# Minibinder designs against an Fe-S metabolism associated domain protein

The target was the Fe-S metabolism associated domain protein from Micavibrio aeruginosavorus.

Target sequence: MSETTLDDLIGSFSLFDDWEDKYRYIIDLGRRVPVMDPALKVDEHFVKGCTSKVWMIAGWRDGRFHFEADSDAQIIRGLIYILMLAYEGKDRAGVESVDIQQIFSDLELDQHLSPNRRNGFFAMVEKIMALARLGDA

Starting binder sequence: SREEILRFIEELEREARELRRRLRRGEGVSPDELQQLIEDLFDLFGLVEDIDPRAMDEFVRFMSRRPSVAEKLRYMLRALRRIRRRLRRA

Predicted complex (target, then binder):
């Protein structure tokens, strides 16, 4: 967390020889995602468009974006961790400036993930951005 | 839960057997279907790490030898059978 950045992650990915090693690494990253309180795993928090179950809640505090997410799929928990590095704790300008397509490409996810997992990733991104547009009204 | 994991294993076995059947008939195997199955197997290995802690590492090493599709499907079915047996003994 304090020593892991997206740039560090992208650098680490480039050192693996095979996609299967990279995939294992993503699953290992998912172990860092906190388990969401089961009481929050309700239909209202589902991320639509995922074949796996994914829950997400988010909001703004002191001008900083915070979200929690969880999934029953280990690879999706790893993708959640990547999204946390990209979005967690950012101010509004920071959230709006994230180039998620470039991050996805830099991690070679566009080349190797199945369509289902790729669609799930971008469904989570859409949910993040929708929740971020709900400001401090 | 144990029951959810056993159902997941059964689903993966059905999918792997179907792909193996297509391969044996010369019908080809969709790269997307095979990749989805591989991804689901990784998810299973993560879920059952307590009962088969070497399964993921062994699969990664196996895949690094660039096995054929037939060898991949055979490996997956053997791994699924092993995990199912361990779950039922636990």
């Amino acid at each position: 967390m304090s020593e892991t950045t997206l740039d560090d992650l992208i650098g680490s990915f480039s050192l693996f020889d095979d996609w299967e090693d990279k995939y294992r690494y993503i699953i290992d990253l998912g172990r860092r995602v906190p388990v969401m309180d089961p009481a929050l795993k309700v239909d209202e928090h589902f991320v639509k468009g995922c074949t796996s179950k994914v829950w997400m809640i988010a909001g703004w505090r002191d001008g900083r974006f915070h979200f929690e997410a969880d999934s029953d799929a280990q690879i999706i928990r790893g993708l959640i961790y990547i999204l946390m590095l990209a979005y967690e704790g950012k101010d509004r300008a920071g959230v709006e400036s994230v180039d998620i397509q470039q991050i996805f490409s830099d991690l070679e996810l566009d080349q190797h993930l199945s369509p289902n997992r790729r669609n799930g990733f971008f469904a989570m991104v859409e949910k993040i951005m929708a929740l971020a547009r709900l400001g401090d009204a | 839960s144990r029951e959810e994991i056993l159902r997941f294993i059964e689903e993966l076995e059905r999918e792997a057997r179907e792909l193996r059947r297509r391969l044996r008939r010369g019908e080809g195997v969709s790269p997307d279907e095979l990749q989805q199955l591989i991804e689901d197997l990784f998810d299973l290995f993560g879920l059952v790490e307590d009962i088969d802690p070497r399964a993921m590492d062994e699969f990664v090493r196996f895949m690094s030898r660039r096995p054929s599709v037939a060898e991949k499907l055979r490996y997956m079915l053997r791994a699924l059978r092993r995990i199912r047996r361990r779950l039922r003994r636990a």

Every structure and binding outcome here came from prediction, and nothing was measured.

## Helix 3 and the neighbouring face of helix 2

Design 1 introduced S64→K, and its expected binding was far stronger than the starting binder's. On binder helix 3, serine had only grazed target D18. Lysine lay against target D18 and D21 and formed a salt bridge with D21, so a long, positive side chain appeared to suit this acidic patch. Binder R66 also gained a salt bridge with target E20, and binder Q35 a hydrogen bond to the target H112 backbone. This design became the template, the best sequence so far and the basis for further mutations.

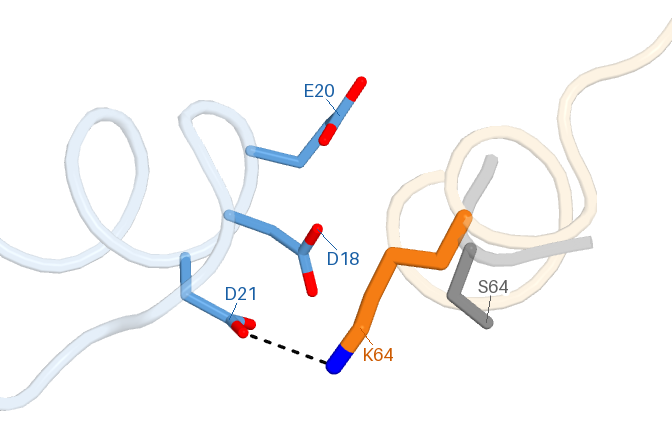
S64→K near target D18, E20 and D21, with the old side chain gray, the new one orange and target residues blue. In every panel, a dashed line is a polar contact in that particular model; only those that persist from model to model count as bonds in the text.

Design 2, containing F42→N/M56→D, was predicted to bind much more loosely than the template. Binder F42 had rested against target E20, Y23 and I27, and binder M56 against target R24. The variant could not be placed reliably, leaving its contacts unknown. Exchanging large nonpolar side chains for short polar ones probably removed useful packing, though neither mutation was tested alone.

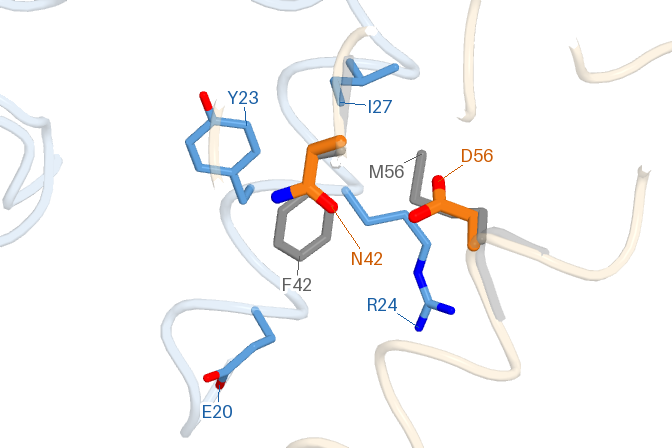
F42→N/M56→D laid onto the earlier design's pose, with target E20, Y23, R24 and I27.

For design 3, K64→N, predicted affinity fell. Asparagine still touched target D18, but offered D21 a hydrogen bond in place of the salt bridge. The binder Q35 and R66 contacts gained in design 1 also disappeared. A neutral polar group seemed an incomplete substitute for lysine's charge and reach, and K64 stayed.

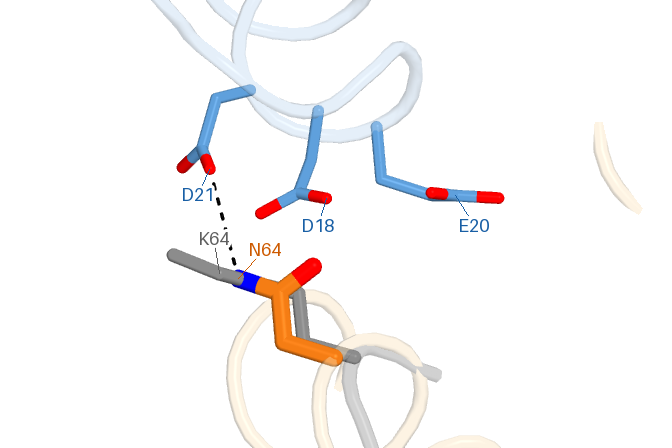
K64→N near target D18, E20 and D21.

With D32→E/E39→Q/K64→M in design 4, computed binding came out far weaker. In the template, binder D32 touched target P115, binder E39 hydrogen-bonded to target S114 beside Y23, and binder K64 paired with target D21. No dependable binding position emerged for the variant. Two interface charges had gone at once, a plausible cause, but the loss could not be assigned to any one mutation.

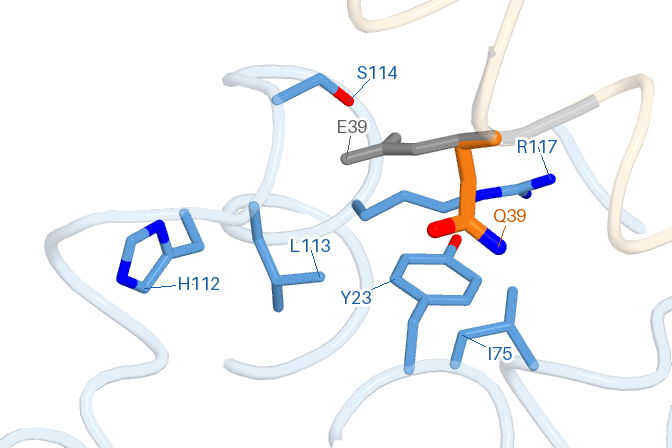
E39→Q laid onto the earlier design's pose, with target Y23, I75, H112, L113, S114 and R117.

## Helix 2 along target Q74 and residues 111–117

Design 5 carried G46→A and was expected to bind more strongly than the template. Glycine, on binder helix 2, had made only glancing contact with target R31 and Q74, whereas alanine settled against Q74. The methyl group may have filled a small gap, and alanine also favors a helix more than glycine does. A46 entered the template.

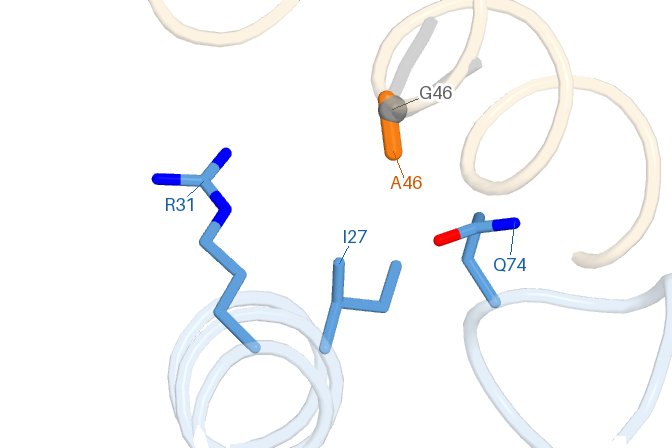
G46→A near target I27, R31 and Q74.

Design 6, with P31→R/E39→Q, bound much more loosely in the prediction. Binder position 31 held no lasting target contact as either residue. Binder Q39 kept the contacts with target Y23 and S114 and added L113 and a hydrogen bond to the H112 backbone, but lost glutamate's salt bridge with target R117. The added contacts may have failed to make up for the missing charge. The pair was set aside.

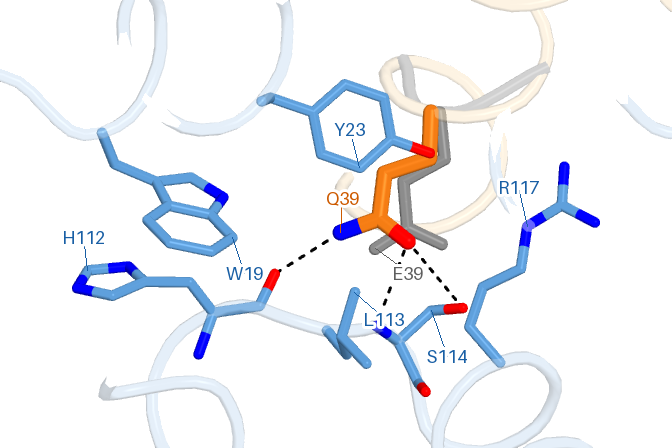
E39→Q with target W19, Y23, H112, L113, S114 and R117.

For design 7, Q36→E, modelled affinity stayed about level. Binder Q36 had hydrogen-bonded to target S114 and N116. Glutamate kept only the N116 bond and lay against that residue, while binder E39 touched target R117 without its former salt bridge. The new charge found no positive partner and brought no evident benefit, so the template kept Q36.

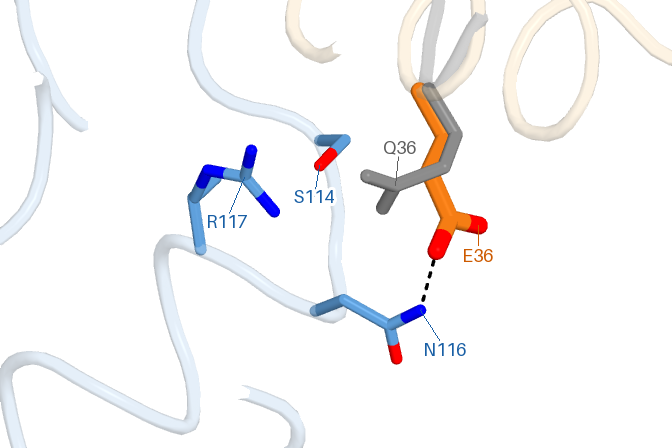
Q36→E beside target S114, N116 and R117.

With E39→A in design 8, predicted binding came out far weaker. Alanine still touched target Y23, but lost the hydrogen bonds to the side chain and backbone of S114 and the salt bridge with R117. This single mutation suggested that position 39 needed enough length and polarity to reach the target loop.

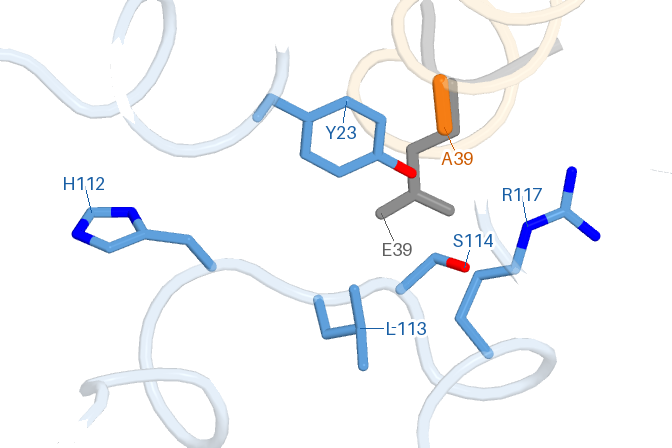
E39→A with target Y23, H112, L113, S114 and R117.

Design 9 combined P31→R/R61→S, and its expected binding was on par with the template's. Neither binder position engaged the target consistently before or after, which fitted the unchanged outcome. Neither mutation was adopted at this point.

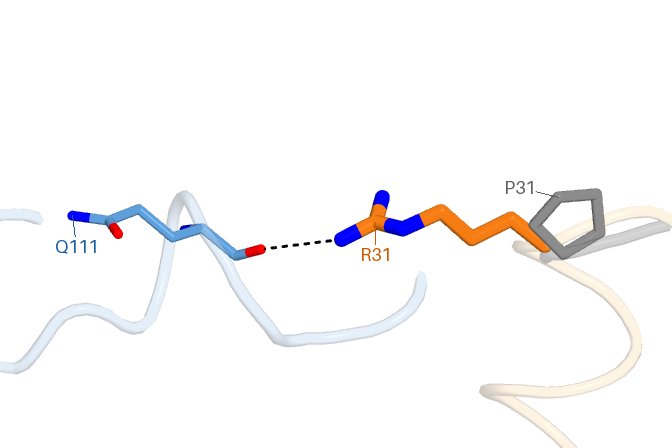
P31→R near target Q111.

Design 10, containing Q35→L/F42→Y, was predicted to bind more tightly. Binder L35 lay against target S114, as glutamine had. Binder Y42 kept an aromatic ring against target Y23 and I27 but no longer touched E20, which binder K64 now contacted. Leucine may have offered a better nonpolar fit, but the contacts did not clearly explain the gain or say which mutation supplied it. Both joined the template.

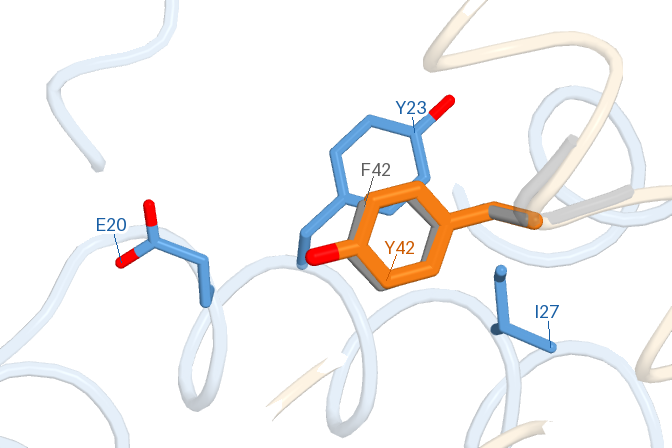
F42→Y beside target E20, Y23 and I27.

For design 11, E39→Q alone, computed affinity fell. Glutamine added hydrogen bonds to target Y23 and the H112 backbone and touched I75 and L113, but again gave up the R117 salt bridge. Binder D43 picked up a salt bridge with that arginine, and binder Y42 bonded to the target E20 backbone. Meanwhile, binder Q36 lost its bond to target N116, and binder K64 its salt bridge with target D18. The added contacts apparently did not repay these losses, and E39 stayed.

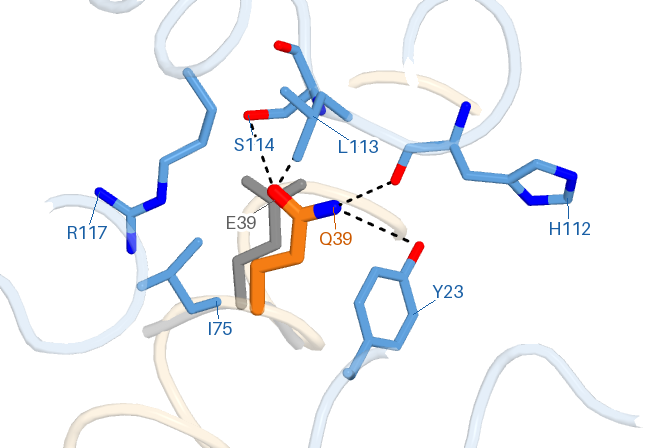
E39→Q with target Y23, I75, H112, L113, S114 and R117.

With P31→R/Q36→E/E39→Q in design 12, predicted binding came out stronger than the template's. Binder R31 hydrogen-bonded to the target Q111 backbone, which proline had not engaged. Binder E36 kept the bonds to target S114 and N116, added one to the N116 backbone, and formed a salt bridge with R117. Binder Q39 bonded to target Y23, S114 and the H112 backbone. The changes at binder Y42, D43 and K64 seen in design 11 largely recurred.

A reasonable inference was that E36 took over the pairing with target R117, letting Q39 contribute its hydrogen bonds without the earlier cost. That would explain why Q36→E had been neutral beside E39, and E39→Q unfavorable beside Q36. The share due to P31→R was not isolated. All three mutations were carried forward.

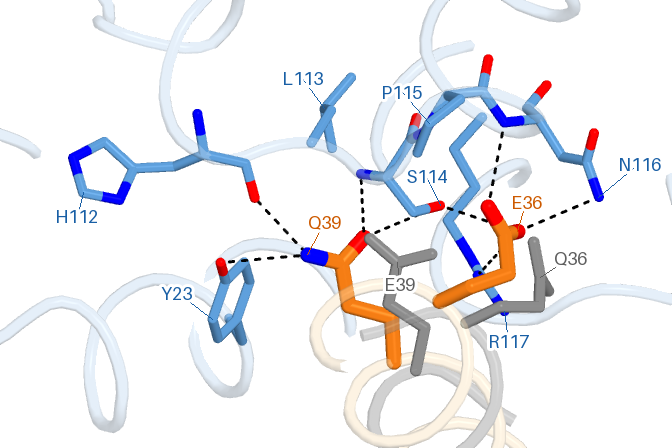
E39→Q and Q36→E with target Y23, H112, L113, S114, P115, N116 and R117.

## Helix 3 against target D18–R24

Design 13 carried M56→Q/K64→H, and its expected binding was far weaker than the template's. Binder M56 had lain against target R24, while glutamine merely brushed target Q74. Histidine, shorter than lysine and usually neutral, replaced the salt bridge to target D21 with a hydrogen bond and lost D18. Binder Y42 also left target E20, and binder D43 lost its bond to the target Q74 backbone. New contacts from binder D32 to target R118 and binder L35 to target W19 evidently did not compensate. Either mutation could have contributed, and neither was kept.

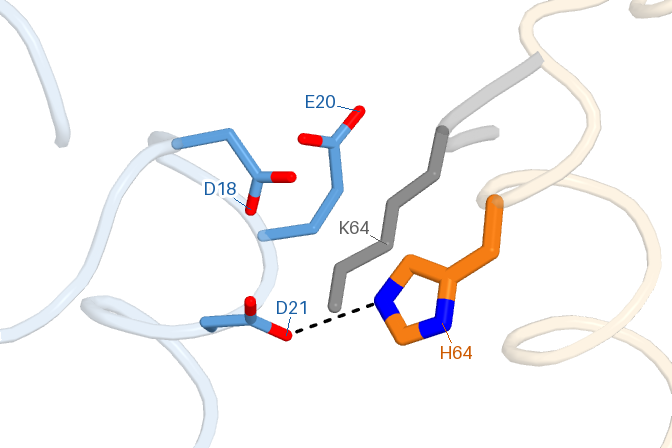
K64→H near target D18, E20 and D21.

## Positions away from the interface

Design 14, with L41→M, was predicted to bind about as tightly as the template. Although on helix 2, binder position 41 had no persistent target contact with either nonpolar side chain. L41 was retained.

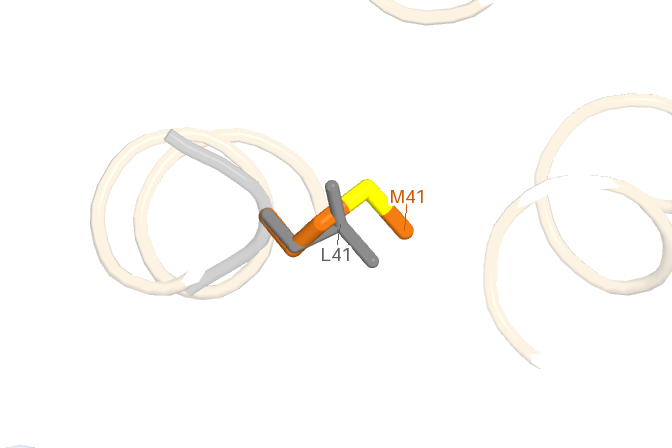
L41→M, with no target residue close enough to be drawn.

For design 15, R25→S, modelled affinity stayed roughly level. Neither residue at this site on binder helix 1 engaged the target, so the lost charge probably mattered little to the interface. R25 was retained.

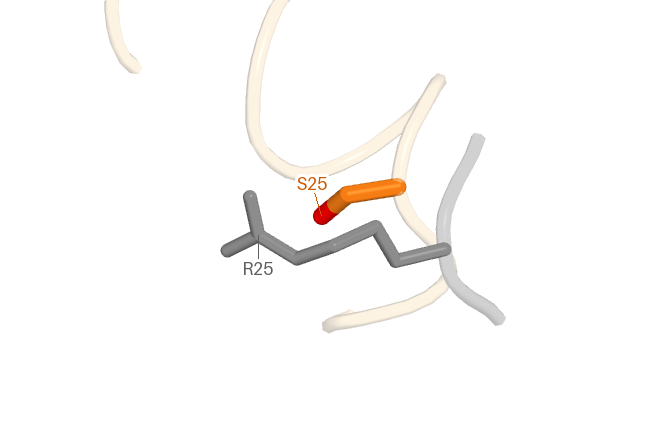
R25→S, with no target residue close enough to be drawn.

## Around target E20 and Q74

With L47→T/M63→K/R66→K in design 16, computed binding came out far weaker. Binder L47 had rested on target Q74, which threonine scarcely reached. Binder K63 replaced methionine's packing against target E20 with a salt bridge, but binder K66 lost the salt bridges that arginine had made from its loop to target D18 and E20. Binder Q39 also lost its bond to target Y23 and contact with I75, and binder Y42 its bond to the target E20 backbone. The new charge pair seemingly could not offset this, though the individual effects remained unresolved.

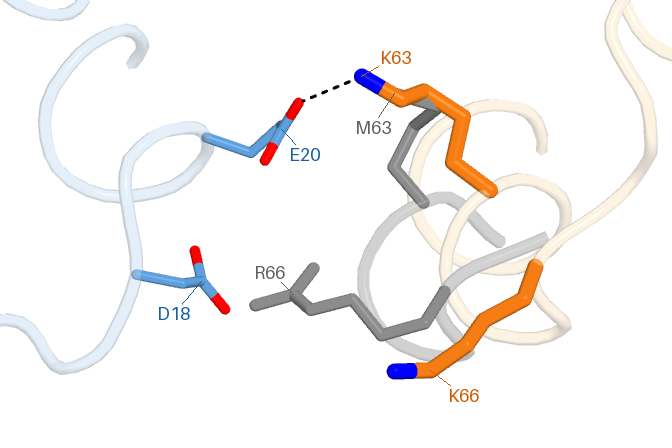
M63→K and R66→K near target D18 and E20.

## The resulting binder

Design 12 was the best overall, with a confidently modelled interface and predicted binding far stronger than the starting binder's. It carried P31→R/Q35→L/Q36→E/E39→Q/F42→Y/G46→A/S64→K.

Final binder sequence: SREEILRFIEELEREARELRRRLRRGEGVSRDELLELIQDLYDLFALVEDIDPRAMDEFVRFMKRRPSVAEKLRYMLRALRRIRRRLRRA

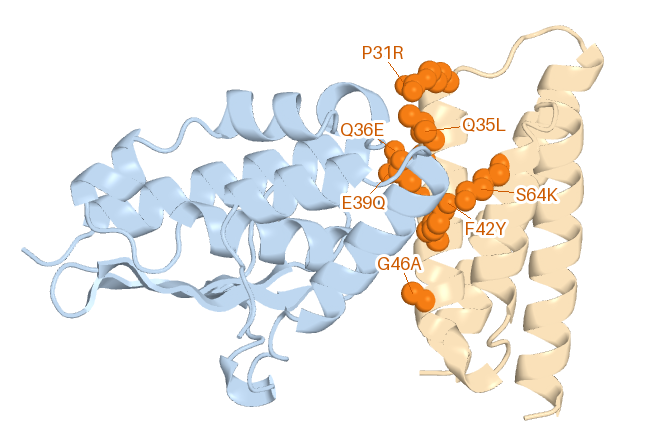
The whole final complex, with the target pale blue, the binder pale orange and side chains that differ from the start as orange spheres.

## What the target wants from a binder

The predictions favored positive side chains facing target D18, E20 and D21, with lysine at binder 64 best supported and arginine at 66 also engaged. Around target S114–R117, they favored a long polar residue at binder 39 and an acid able to pair with R117. The best arrangement had binder Q39 and E36 together, alongside D40 and D43, with R31 reaching the target Q111 backbone and L35 against target S114.

Between these charged patches, the favored designs had an aromatic binder residue at 42 against target Y23 and I27, and alanine at 46 beside target Q74. Binder L47, M56 and M63 supplied further packing, though they were only ever changed in combinations. Binder E49 and D57 paired with target R31 and R24 but went untested.

The predictions argued against alanine at binder 39, glutamine there without E36, and giving up the lysine at 64. Combinations that made the packing residues polar also fared poorly, while the changes tried at binder 25, 41 and 61 offered no predicted gain.